Ribosome-binding factor A is a bacterial protein that helps the small ribosomal subunit mature. The target here came from the FCB group and may represent a single domain.

Target sequence: MTEHDLPKVKDVIEQTLRERCGDVFELIAVRPDFDQYGDEILVIKAIFNEDRLGAQRTSGLIRHLRPKLAEVGTEAFPIISFIAKSELRDRDLEAFRSY

The starting binder was a 76-residue miniprotein: MEKELEELFKNRKEILKQAKKKNKVDIDDDDPDFKDWVLNYFYQLSLQLKKSGSKSVDKKSIIKEVEKYIRLLKKQ

The two are predicted to dock like this:
Amino acid sequence: MTEHDLPKVKDVIEQTLRERCGDVFELIAVRPDFDQYGDEILVIKAIFNEDRLGAQRTSGLIRHLRPKLAEVGTEAFPIISFIAKSELRDRDLEAFRSY
Amino acid sequence: MEKELEELFKNRKEILKQAKKKNKVDIDDDDPDFKDWVLNYFYQLSLQLKKSGSKSVDKKSIIKEVEKYIRLLKKQ
């Protein structure tokens, strides 16, 4: 994945998360990386404003996201962590803003 | 299949059982999203363990097992 593709990748991730989970995210941080075997991954931290996201709201996210990522030029596996804002210190939240 | 592979599969099932309990997730092994859920979980576990900074032999061994399983899942 190239640096020119990253804005498109971020847009696809944000759009998909909001479509399937609702407008509940304060921050969606995306960082490209590589796993131990050199395969591309996307590390995604989705910081949400509610106390809990139910499994129903997050079901099938990766199945829907991967084809859209392929359309914008990446086969990287999207690793998605959902984090309640209430569980974060302000320092942690600010660190994710600089992704 | 070698004994090392059998131990990997045994440990994997136990880790998944505990992960389902801890996360209150009831995903069926038949679910079309099962593989993605497992990959997402083990990738997160691997990243979390590497981030903690501990260099204990047990932790390094666990990371290797998790990464082996990720590789096997991706071949399926």
């Amino acid at each position: 994945m190239t640096e020119h593709d990253l804005p498109k990748v971020k847009d696809v991730i944000e759009q998909t998360l909001r479509e399937r989970c609702g407008d509940v995210f304060e921050l969606i941080a995306v960082r490209p990386d590589f796993d131990q075997y050199g395969d591309e991954i996307l590390v995604i931290k989705a910081i949400f404003n509610e106390d809990r996201l139910g499994a129903q709201r997050t079901s099938g996210l990766i199945r829907h996201l991967r084809p859209k990522l392929a359309e914008v030029g990446t086969e990287a596996f999207p690793i998605i962590s959902f984090i309640a804002k209430s569980e974060l210190r302000d320092r942690d939240l600010e660190a994710f803003r600089s992704y | 299949m070698e004994k090392e592979l059998e131990e990997l599969f045994k440990n994997r099932k136990e880790i998944l059982k505990q992960a389902k309990k801890k996360n209150k997730v009831d995903i069926d092994d038949d679910d079309p999203d099962f593989k993605d859920w497992v990959l997402n979980y083990f990738y997160q576990l691997s990243l979390q363990l590497k981030k903690s900074g501990s260099k204990s032999v047990d932790k390094k061994s666990i990371i290797k097992e998790v990464e082996k399983y990720i590789r096997l899942l991706k071949k399926q």

The target's site combined hydrophobic strand residues (Ile41, Phe48, Phe77, Ile79, Phe82), a helix-and-loop stretch from Ala55 to Arg63, and a polar edge from Asp35 to Asp39. All structures and binding changes below were computational predictions, and none was checked by experiment.

The first design carried Y43I and K50R. In the binder's second helix, Tyr43 had hydrogen-bonded to target Asp35 and rested against Asp35, Ile41, Phe77 and Ile79, while Lys50 grazed target Gln36. The pair came out behind the starting binder in the prediction. Ile43 reached only Ile79, Arg50 lay against Gln36, and the binder shifted position. Losing the ring and its hydroxyl probably mattered, though neither mutation was tested alone.

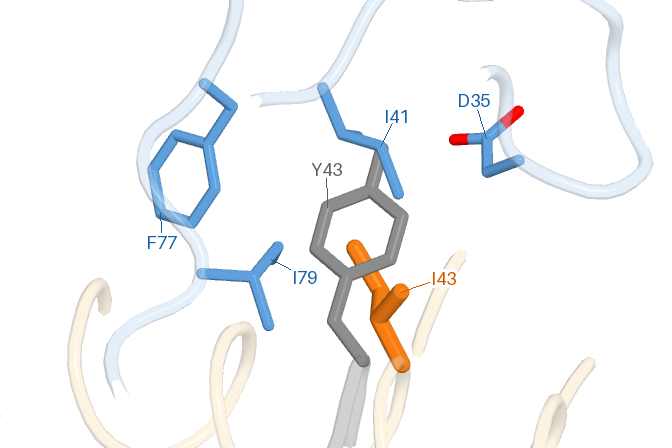
Y43I beside target Asp35, Ile41, Phe77 and Ile79, with the old side chain gray, the new one orange and target residues blue. Dashes in these pictures mark polar contacts in a single prediction; only those that persist from model to model count as bonds in the text.

Q48A shortened a second-helix glutamine that had no stable partner on the target. Predicted binding was essentially unchanged, so the starting binder remained the current lead. Ala48 also stayed clear of the target, suggesting that this side chain contributed little.

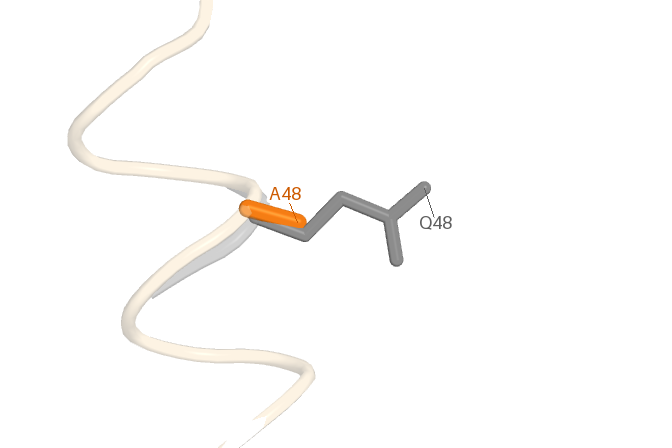
Q48A, with no target residue near enough to show.

The next design combined L8I in the first helix, K24R in the following loop and Y41F in the second helix. None of the original residues touched the target consistently. The combination was predicted to boost binding and became the current lead. Arg24 lay against target Phe48 and hydrogen-bonded through its backbone to Thr58, while binder Val25 and Trp37 picked up contacts around target Ser59. Arginine's flat guanidinium group suits aromatic surfaces, but Ile8 and Phe41, though away from the target, could have helped through the fold.

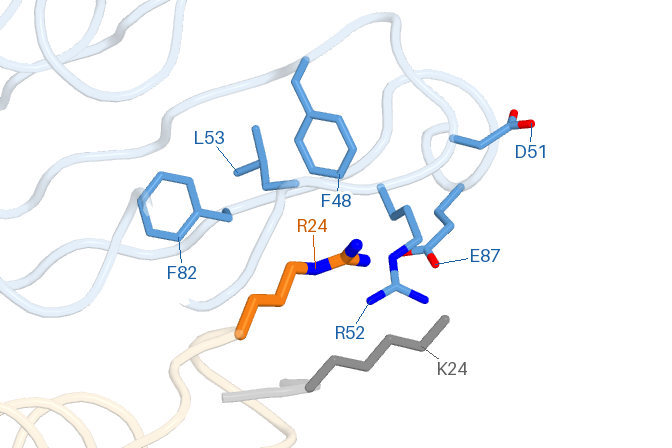
K24R, with the old binder laid onto the new pose, near target Phe48, Leu53, Phe82 and Glu87.

K59V replaced a third-helix lysine that made no lasting target contact. This design scored far below the current lead in the prediction. Val59 made none either, yet binder Arg24, Val25 and Trp37 lost contacts with target Thr58 and Ser59. Valine favors helices less than lysine does, so the effect may have been structural, but the contacts left the cause unclear.

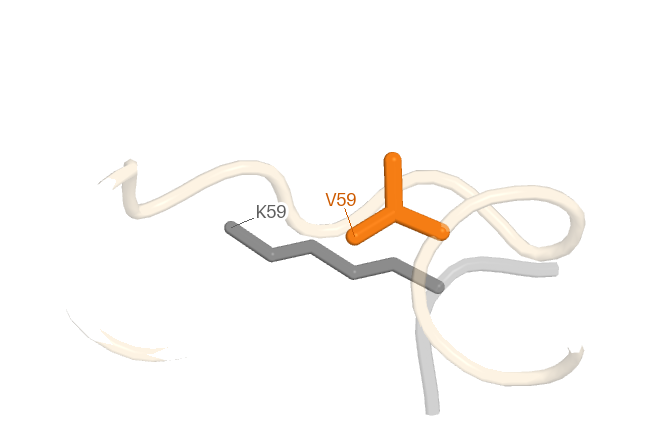
K59V, with no target residue within drawing range.

R24Q and D33H came next. Binder Arg24 had engaged target Phe48 and Thr58, and Asp33, in the second helix, had touched target Ser59 and formed a salt bridge with Arg63. Together the mutations were expected to reduce affinity sharply. No reliable complex emerged. Either the shorter side chain at 24 or the lost negative charge at 33 could have been responsible.

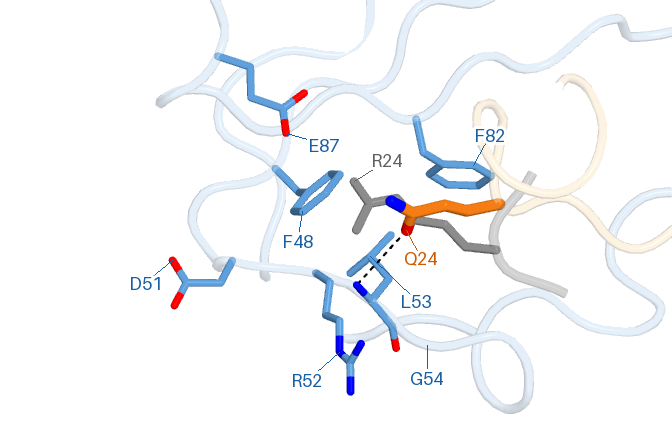
R24Q near target Phe48, Leu53, Phe82 and Glu87.

Another design brought together L39D, K68N and K74R. Binder Leu39 had leaned on target Phe77, and in the third helix Lys68 had brushed target Tyr37 while Lys74 formed salt bridges with target Asp35 and Asp39. Predicted binding was greatly reduced, and the binder's placement became uncertain. A carboxylate facing Phe77 was a plausible cause, since burying a charge is costly, but the three effects could not be separated.

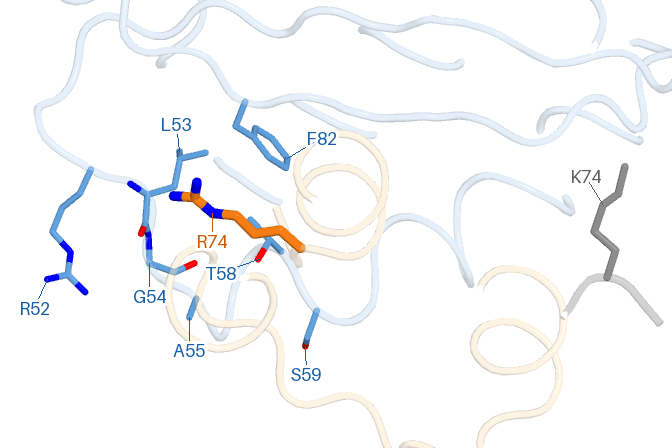
K74R, with the variant laid onto the earlier pose and target Arg52, Leu53, Thr58 and Phe82 among the residues drawn.

N23D, L39T and Y43H altered the first and second helices. Binder Asn23 had skimmed target Thr58, Ile80 and Phe82, Leu39 had covered Phe77, and Tyr43 had bridged Asp35 and the hydrophobic strands. The design came out far behind in the prediction, without a dependable binding mode. Smaller, more polar residues at 39 and 43 may have covered that surface poorly.

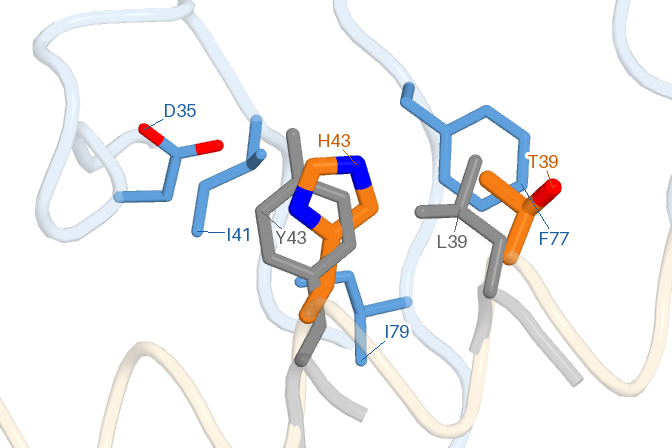
Y43H and L39T beside target Asp35, Ile41, Phe77 and Ile79.

P32E changed a proline near the start of the second helix that had no persistent target contact. It was expected to enhance affinity and was carried into the current lead. Glu32 did not engage the target either, but the preceding loop rearranged. Binder Val25 moved onto target Phe82, and the backbone of Asp26 hydrogen-bonded to Thr58 and Ser59 as Arg24 released Thr58. Removing proline's rigid ring may have let the loop settle differently.

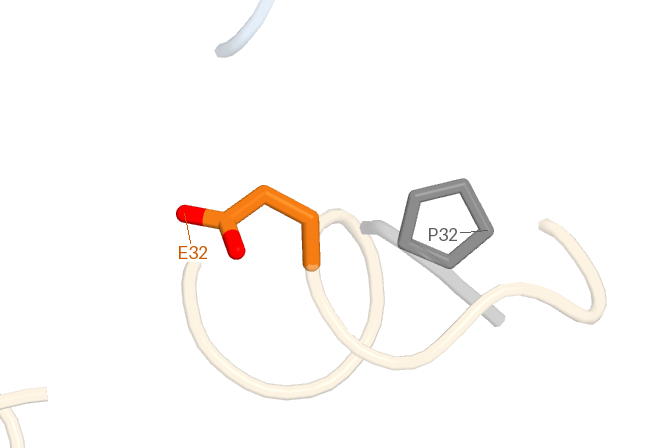
P32E, with no target residue close enough to appear.

Y43D and K50E introduced acids where binder Tyr43 had met target Asp35 and its hydrophobic neighbors, and where Lys50 had lightly touched Gln36. They were predicted to diminish binding severely, and the complex could not be modelled with confidence. Asp43 would probably repel Asp35 and leave the strands uncovered, although Glu50 may have contributed.

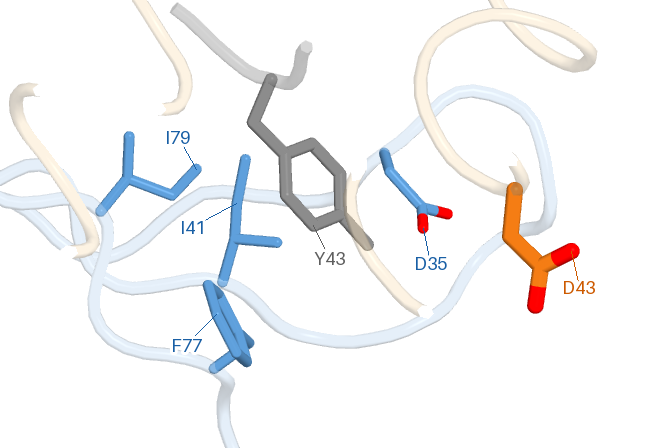
Y43D, with the variant laid onto the earlier pose, beside target Asp35, Ile41, Phe77 and Ile79.

L5I and D26Q followed. Binder Leu5, in the first helix, had no regular target partner, while Asp26 in the loop had touched target Ala55 and made backbone hydrogen bonds to Thr58 and Ser59. Predicted binding improved, and both mutations joined the current lead. Gln26 kept those interactions, added backbone hydrogen bonding to Ala55 and Ser59, and reached Gln56. A longer, neutral side chain may have let the loop lie closer, though an indirect effect of Ile5, still off the interface, remained possible.

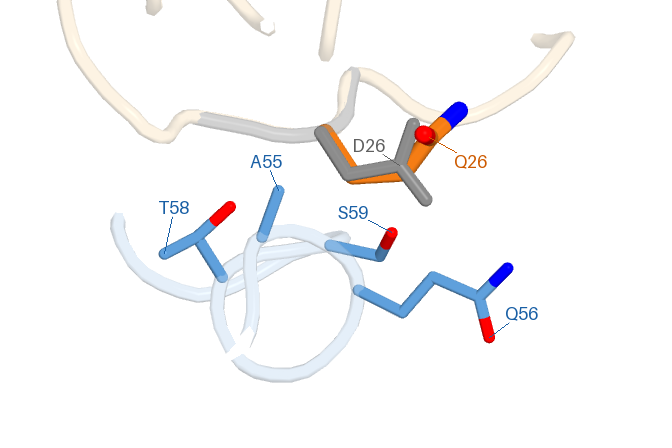
D26Q beside target Ala55, Gln56, Thr58 and Ser59.

The following design paired Q26Y with N40T. Binder Gln26 had held the target between Ala55 and Ser59, and Asn40, in the second helix, had nestled among target Ile62, Phe77 and Ile79 while hydrogen-bonding to the backbone of Ile80. The prediction placed it far below the current lead and gave no trustworthy arrangement. Threonine might not reach that backbone, and tyrosine might crowd the loop.

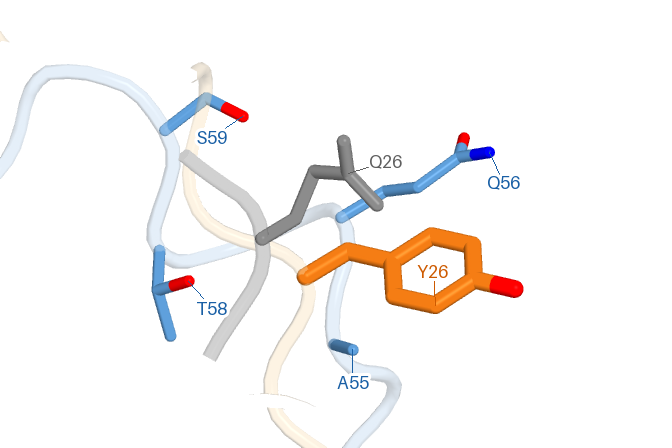
Q26Y, with the variant laid onto the earlier pose, beside target Ala55, Gln56, Thr58 and Ser59.

W37Y exchanged one aromatic residue for another in the second helix, where the tryptophan had pressed against target Leu61 and Ile62. Predicted binding fell steeply. The new tyrosine held no stable contact, and binder Gln26 and Asp28 lost interactions with target Ser59, although Asp33 regained a salt bridge with Arg63. The larger indole ring apparently both covered the hydrophobic patch and supported the adjacent loop.

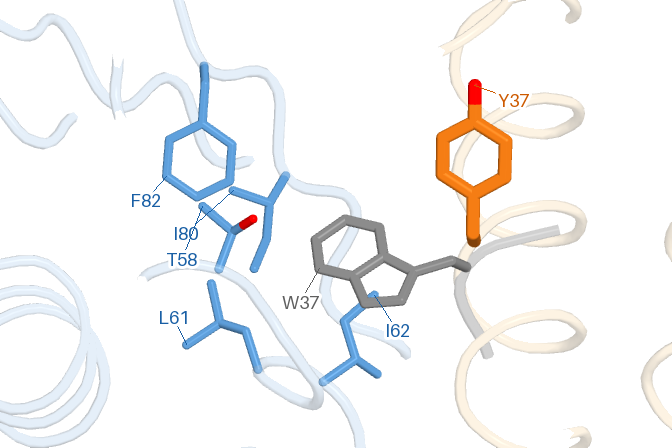
W37Y near target Thr58, Leu61, Ile62, Ile80 and Phe82.

L47N and R71V were tried together. Binder Leu47, in the second helix, had only grazed target Val43 and Ile79, whereas Arg71, in the third, had lain against target Tyr37. The design came out well behind in the prediction, with no clear docking position. Valine probably could not reach Tyr37, and asparagine put a polar group beside hydrophobic residues.

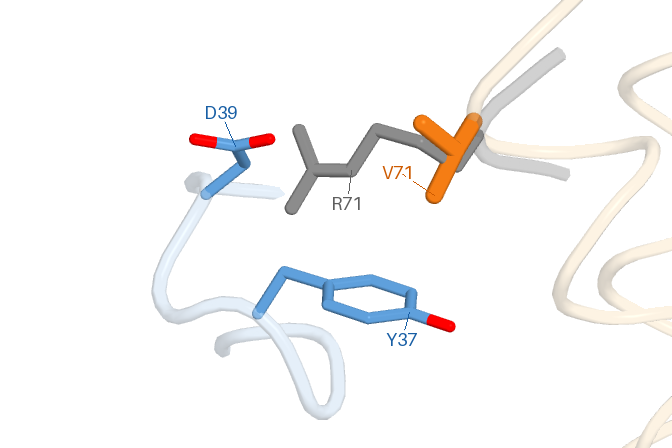
R71V beside target Tyr37 and Asp39.

In the design with R24Y and K68R, binder Arg24 had rested on target Phe48, and Lys68 had made glancing contact with target Tyr37. These mutations were expected to reduce affinity greatly, and the model settled on no convincing complex. With acidic target residues nearby, position 24 may have needed a flexible, positive side chain, though Arg68 could also have interfered.

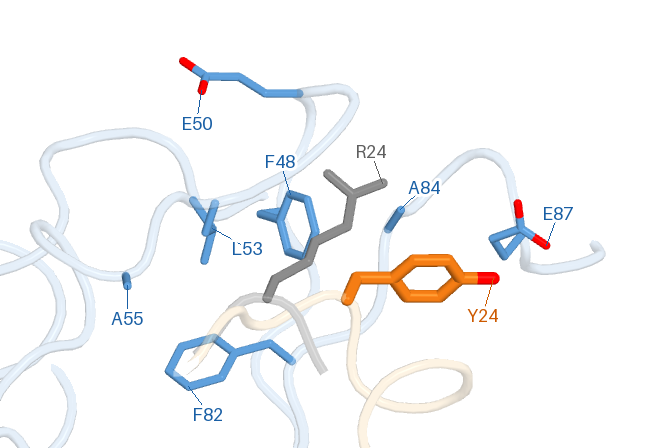
R24Y near target Phe48, Glu50, Leu53, Phe82 and Glu87.

N23Y and D36L made two polar positions more hydrophobic. Binder Asn23 had just reached target Phe82, and Asp36, in the second helix, had sat against target Ile62. The pair scored far below the current lead in the prediction, and its orientation was unresolved. Tyrosine may have been too bulky, or the aspartate's charge may have suited the nearby target Arg63 and Arg66.

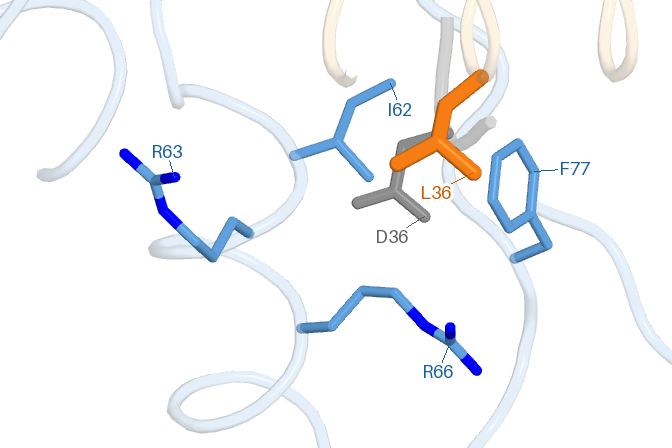
D36L, with the variant laid onto the earlier pose, near target Ile62, Arg63, Arg66 and Phe77.

R24Y, V25M and L39F changed binder residues that had rested on target Phe48, Phe82 and Phe77, respectively. The combination was predicted to diminish binding drastically and yielded no credible complex. Larger residues at 25 and 39 may have disturbed a close fit, but R24Y had already appeared in a poorly ranked design and might have sufficed.

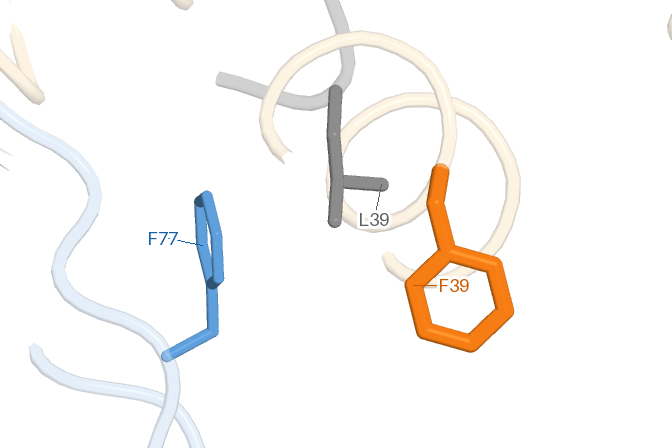
L39F, with the variant laid onto the earlier pose, beside target Phe77.

The best design overall carried L5I, L8I, K24R, D26Q, P32E and Y41F. It came out far ahead of the starting binder in the prediction, with a confidently modelled interface.

Final sequence: MEKEIEEIFKNRKEILKQAKKKNRVQIDDDDEDFKDWVLNFFYQLSLQLKKSGSKSVDKKSIIKEVEKYIRLLKKQ

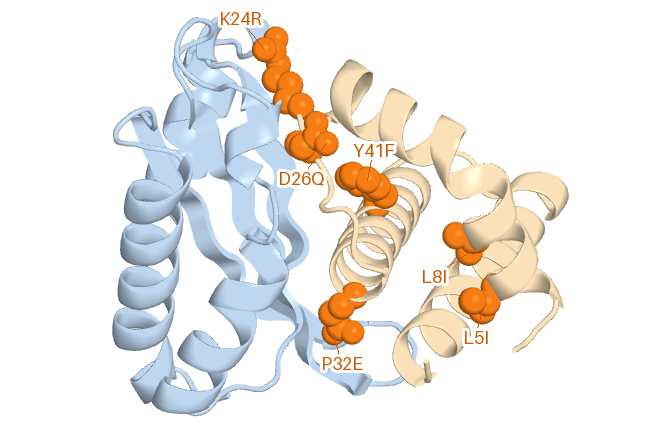
The final complex, with the target pale blue, the binder pale orange and side chains that differ from the start shown as orange spheres.

The predictions favored an interface centered on the binder's second helix: tryptophan at 37 against target Leu61 and Ile62, leucine at 39 on Phe77, and tyrosine at 43 covering the strands while hydrogen-bonding to Asp35. The amides of binder Asn40 and Gln44 met the backbone of target Ile80. In the loop, the favored residues were arginine at 24 on target Phe48, valine at 25 on Phe82, and glutamine at 26, its backbone bonded along Ala55 to Ser59. At the edges, binder Asp28 and Asp30 paired with target Arg63, binder Lys74 with target Asp35 and Asp39, and binder Arg71 lay on target Tyr37.

The predictions argued most directly against tyrosine at binder position 37 and valine at 59, and preferred glutamate to proline at 32. Less certainly, because those mutations came in groups, they disfavored replacing Arg24, Leu39 or Tyr43, putting acids against the hydrophobic strands, and adding bulky rings to the loop.